# A minibinder against a Coprococcus sporulation protein, swap by swap

Our starting design was a helical minibinder of 71 residues, lying across the strands and neighboring loops of a sporulation protein from Coprococcus. Every structure and outcome here was computed rather than measured, and real binding may differ.

Here is the target: MKDRAKKVIAFEPPCWCPDSAGTTSRLTMFNNDELVIENFRHVIYSDDERVSVKTRKGILNIYGERLQIAYYASYEVKICGSINSVDWLTV

And here is the starting binder: SRRRLEQEEAELNDPNSPRMRDMRQLNRNYVIRKLRKAGLPPTEAEVQRRTAERMREFVARARRAYAAMRQ

The binder's first helix sat by the target's Ser74 and Tyr75. Its second ran from target Tyr72, past Val43 and Tyr45, to the acidic pair Asp47 and Asp48. Its third lay along the target strand from Gln68 to Tyr72. We compared each design with the best one so far, which I'll call the parent sequence.

## 1. R19P and Y66V

In our computational screen, R19P with Y66V was predicted to strengthen binding. The binder's Arg19 had touched target Phe40 and hydrogen-bonded to the backbone of Ala73 and Ser74. Proline kept only the packing against target Tyr72 and Ala73, while binder Val66, like the tyrosine before it, touched target Tyr71. Proline's rigidity may have suited the beginning of the second helix, but neither swap was tested alone. This design became the parent sequence.

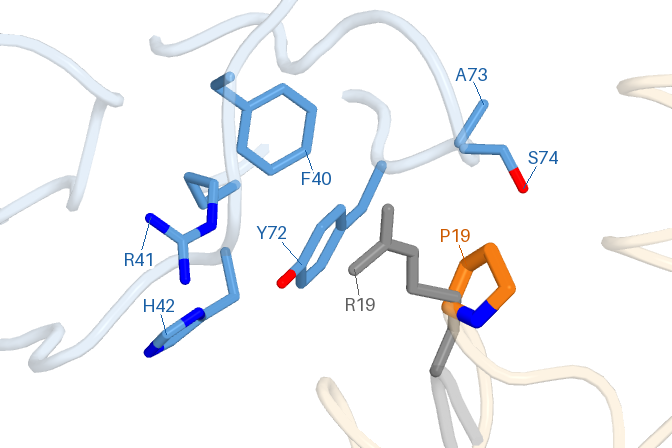
R19P near target Phe40, Tyr72, Ala73 and Ser74, with the old side chain gray, the new one orange and target residues blue. Each close-up shows one of several predicted models, with close polar atoms joined by dashes; a bond that most other predictions lack is treated as absent in the text.

## 2. L26V and R33A

L26V and R33A were expected to make the binder hold its target far less well. On the second helix, Leu26 had spanned target Val43 and Tyr45, and the shorter valine reached only Val43. Alanine gave up the arginine's packing on target Tyr45, its hydrogen bond to the Ser46 backbone and its salt bridge with Asp47. Either loss could have mattered, and we kept neither swap.

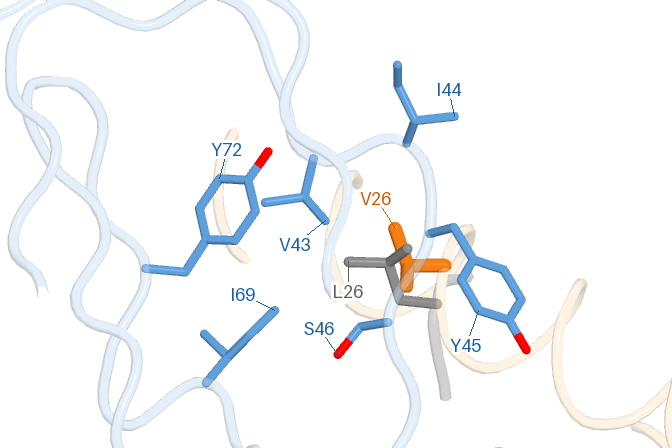
L26V beside target Val43 and Tyr45.

## 3. D22E and K34R

The model said D22E with K34R weakened the interface. Both swaps preserved charge, and binder Glu22 still packed against and hydrogen-bonded to target Tyr72. But binder Arg34 lost the lysine's salt bridges to target Asp47 and Asp48, and neighboring Arg33 lost its own. Charge alone, it seemed, wasn't enough. The parent sequence stayed.

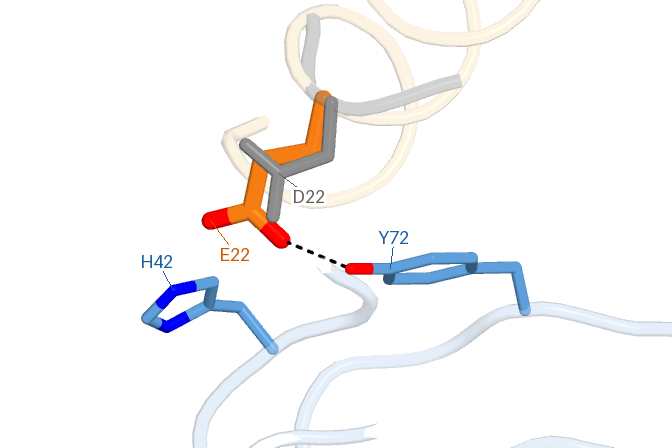
D22E beside target His42 and Tyr72.

## 4. D22P and Y30W

Note that D22P with Y30W was expected to weaken the complex greatly. The binder's Asp22 had hydrogen-bonded to target Tyr72, and its Tyr30 to target Asp48. The variant couldn't be placed reliably, so we had no new contacts to read. Proline may have disturbed the helix here, or tryptophan may have fitted the acidic patch poorly. Both were dropped.

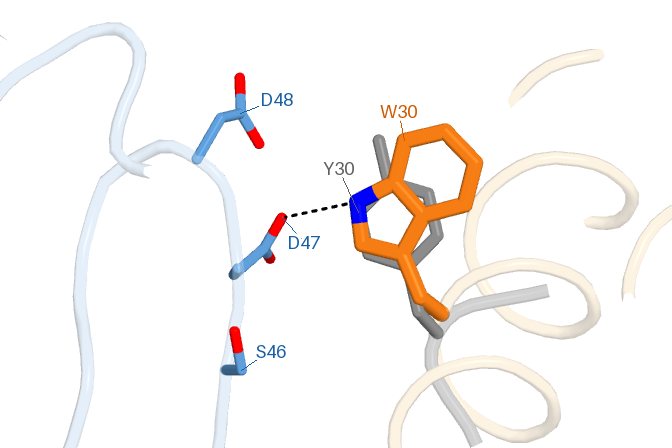
Y30W beside target Ser46, Asp47 and Asp48.

## 5. E11A and F58Y

Our screen predicted about the same binding with E11A and F58Y. Alanine removed the hydrogen bonds from binder Glu11 to target Ser74. On the third helix, Tyr58 still touched target Tyr71 but traded packing on Tyr72 for a hydrogen bond to its backbone. Binder Arg33 also lost its salt bridge. Gains and losses may have balanced, and the parent sequence stood.

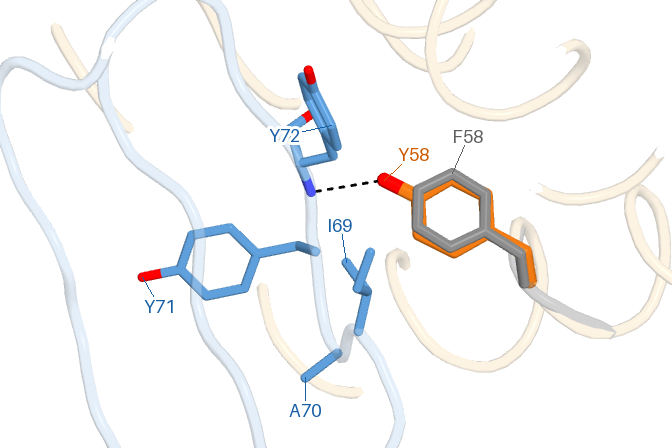
F58Y beside target Tyr71 and Tyr72.

## 6. L26I and R61A

With L26I and R61A, the design was predicted to bind far worse. Binder Ile26 kept target Val43 but exchanged Tyr45 for Ile69 and Tyr72. On the third helix, Arg61 had lain against target Gln68 and Ala70 and hydrogen-bonded to the Ile69 backbone, whereas alanine only grazed Ala70. The salt bridges to target Asp47 went too. Losing the hold on that strand was one plausible cause, and neither swap went forward.

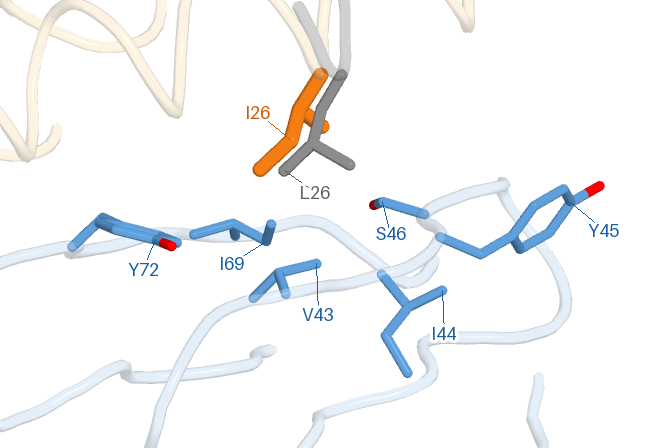
L26I among target Val43, Tyr45, Ile69 and Tyr72.

## 7. E8W and P19H

According to the model, E8W with P19H weakened the interface. Binder Trp8 kept the glutamate's packing on target Tyr71 and Ala73 but lost its hydrogen bond to Tyr71. Binder His19 gained a bond to the backbone of target Ser74, just as binder Glu11 lost one. These exchanges didn't clearly explain the decline, though giving up the rigid proline may have contributed. We kept the parent sequence.

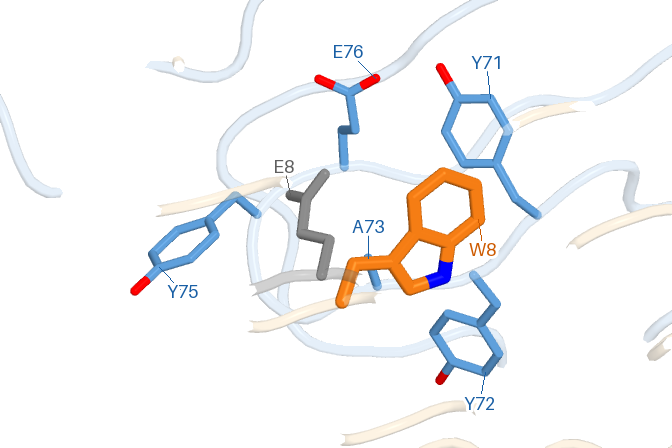
E8W near target Tyr71, Ala73 and Glu76.

## 8. R4E and Y30Q

R4E with Y30Q was expected to leave the complex much weaker. Binder Glu4 rested on target Tyr75, as the arginine had. Binder Gln30, however, left the tyrosine's partner, target Asp48, and hydrogen-bonded to Ser46, while the binder's Arg33 and Lys34 lost their salt bridges to target Asp47. Perhaps the aromatic ring had helped organize this patch. The design was set aside.

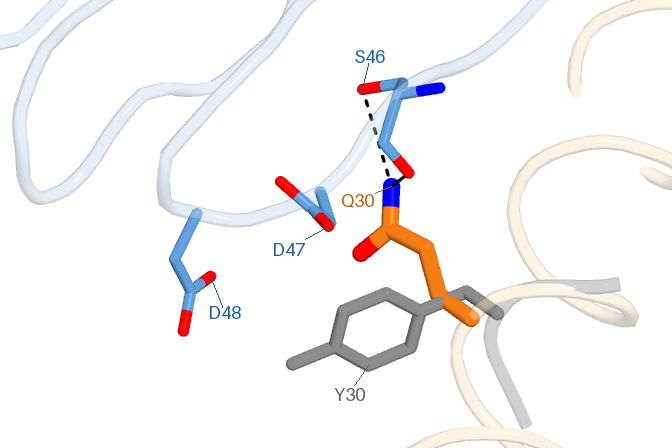
Y30Q beside target Ser46, Asp47 and Asp48.

## 9. K34N and R61H

In the screen, K34N with R61H was predicted to weaken binding sharply. The binder's short, neutral Asn34 couldn't replace the salt bridges to target Asp47 and Asp48. Its His61 touched target Ala70 but lost Gln68 and the bond to the Ile69 backbone. Reach and positive charge probably mattered at one or both positions, and the parent sequence remained.

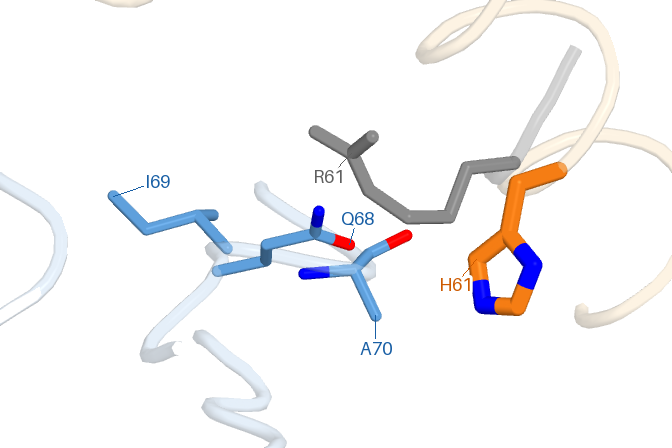
R61H beside target Gln68, Ile69 and Ala70.

## 10. L5R and M69R

L5R and M69R gave a design predicted to bind much as before. Binder Leu5 had only brushed target Tyr71, and arginine there found no lasting partner. At binder position 69, packing on target Tyr71 gave way to a salt bridge with Glu76, possibly an even trade. Neither swap was retained.

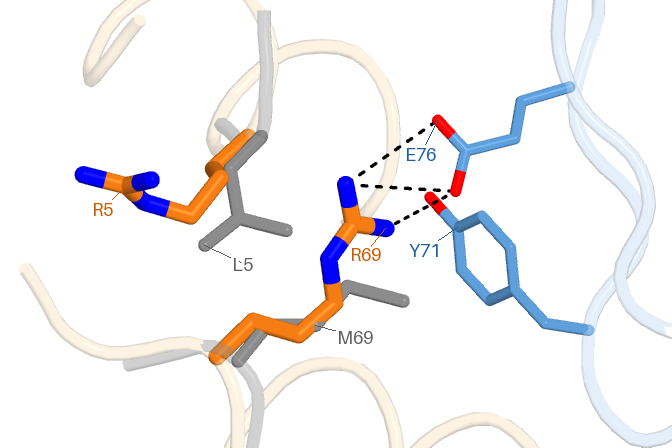
M69R and L5R near target Tyr71 and Glu76.

## 11. E8A and N16Q

The model said E8A with N16Q strengthened the interface. Binder Glu8 had hydrogen-bonded to target Tyr71 but also sat near the negative Glu76, while alanine merely skimmed target Ala73. The binder's loop position 16 had no stable contact before or after. Relief of charge repulsion was a reasonable guess, though E8W had also removed that charge and fared worse, with more bulk and a different companion swap. This design became the parent sequence.

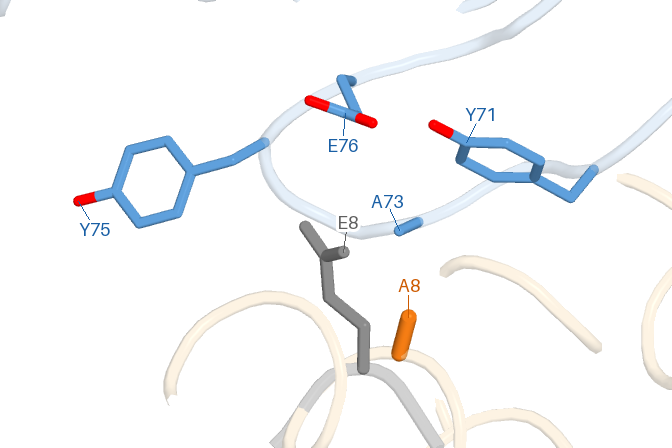
E8A near target Tyr71, Ala73 and Glu76.

## 12. R33W and R61L

R33W with R61L was expected to weaken the complex severely. The binder's arginines had hydrogen-bonded to the target backbone at Ser46 and Ile69, and Arg33 had also engaged target Tyr45 and Asp47. No trustworthy arrangement emerged for the variant, so I could only infer that hydrophobic bulk was a poor substitute. We kept neither swap.

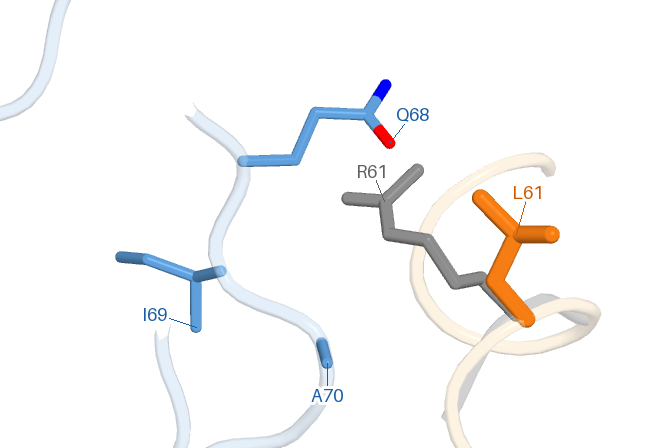
R61L near target Gln68, Ile69 and Ala70, with the variant laid onto the earlier design's pose.

## 13. R33M and R61K

Our screen predicted far weaker binding for R33M with R61K. Again, the binder's placement was too uncertain to read contacts. Methionine kept a long chain and lysine a positive charge, but neither offered arginine's branched hydrogen-bonding head. That group may have been needed at one or both positions. The parent sequence stayed.

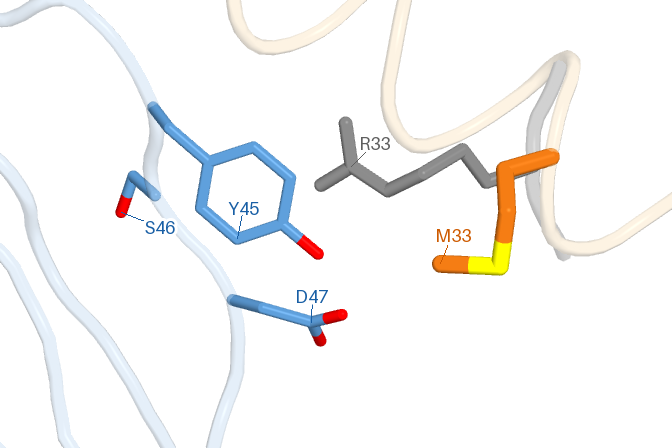
R33M near target Tyr45, Ser46 and Asp47, with the variant laid onto the earlier design's pose.

## 14. D22I and V66Y

D22I and V66Y were predicted to make the design bind better. Binder Ile22 lost the aspartate's hydrogen bond to target Tyr72 but packed against that ring, Phe11 and Trp16. The binder's Pro18 and Gln25 also met target Trp16 and Phe11, respectively. Binder Val66 had by now lost touch with target Tyr71, and restoring tyrosine recovered the contact. Either patch of added packing could have helped, and both swaps entered the parent sequence.

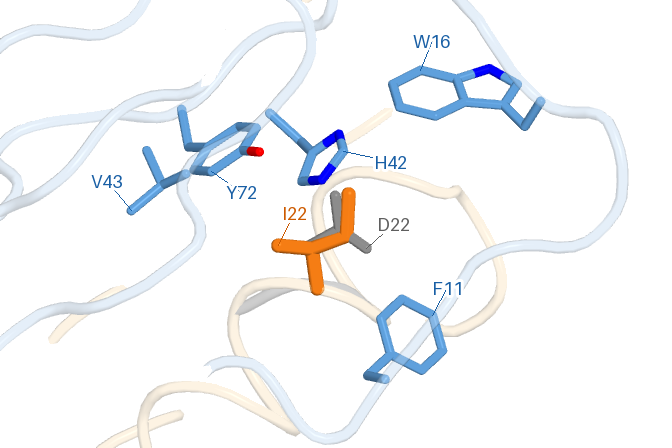
D22I among target Phe11, Trp16 and Tyr72, with the old binder laid onto the new pose.

## 15. R4I and N29L

In the model, R4I with N29L left the interface about as strong. Binder Arg4 had contacted target Tyr75, and binder Asn29 had grazed target Ala10. Neither replacement held a contact, and packing on target Trp16 also disappeared, which suggested these interactions contributed little. The parent sequence stood.

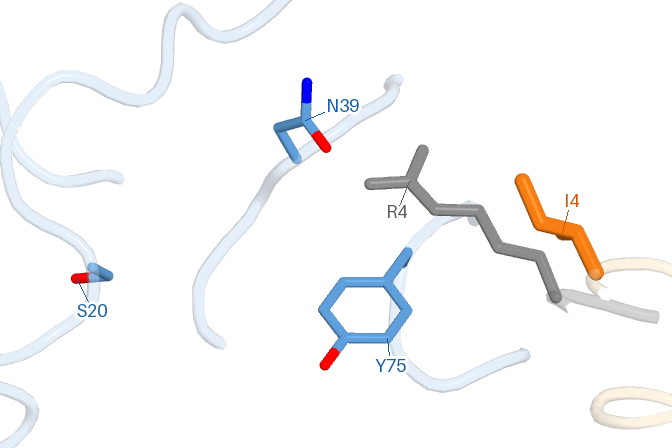
R4I near target Ser20, Asn39 and Tyr75.

## 16. E11Q and I22T

E11Q with I22T was expected to leave the complex's strength roughly unchanged. Binder Gln11 preserved the hydrogen bonds to target Ser74. The binder's smaller Thr22 kept target Tyr72 but lost Phe11 and Trp16, a reason not to credit the earlier gain to those contacts alone. Neither swap was kept.

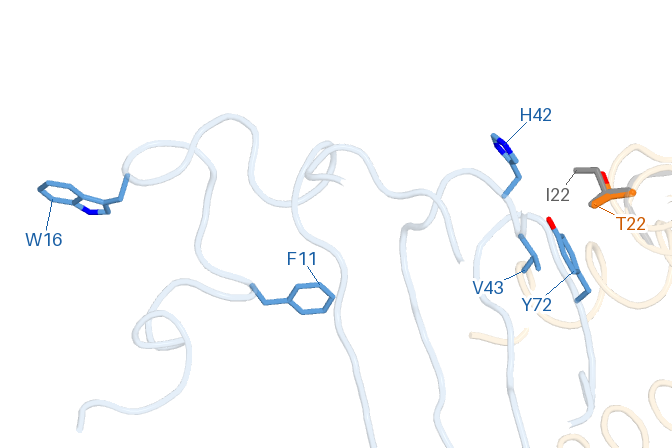
I22T among target Phe11, Trp16 and Tyr72.

## What this target wanted

The best design overall was number 14, predicted to bind far better than the start. It carried E8A, N16Q, R19P and D22I, with position 66 back at tyrosine.

Here is its sequence: SRRRLEQAEAELNDPQSPPMRIMRQLNRNYVIRKLRKAGLPPTEAEVQRRTAERMREFVARARRAYAAMRQ

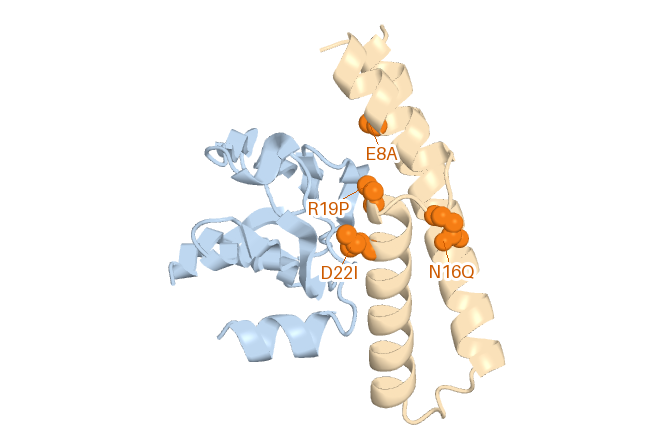
The whole final complex, with the target pale blue, the binder pale orange and side chains that differ from the start as orange spheres.

So what did the predictions favor? On the binder's second helix, they favored hydrophobic Leu26 against target Val43 and Tyr45, then aromatic, hydrogen-bonding Tyr30 and positive Arg33 and Lys34 facing target Asp47 and Asp48. On the third helix, they favored Arg61 reaching the backbone of target Ile69, with aromatic side chains at 58 and 66 against target Tyr71. The best design also had a small, neutral residue at 8, proline at 19 and an uncharged, branched residue at 22. Binder positions 4, 5, 11, 29 and 69 looked more forgiving.

Because the swaps came in pairs, each preference was an inference. With that caution, the predictions argued against an acid near target Glu76, proline at binder position 22, and reshaping the binder's Leu26, Tyr30 or Lys34. Most consistently, they favored keeping the binder's Arg33 and Arg61: every design that replaced either was predicted to bind far worse.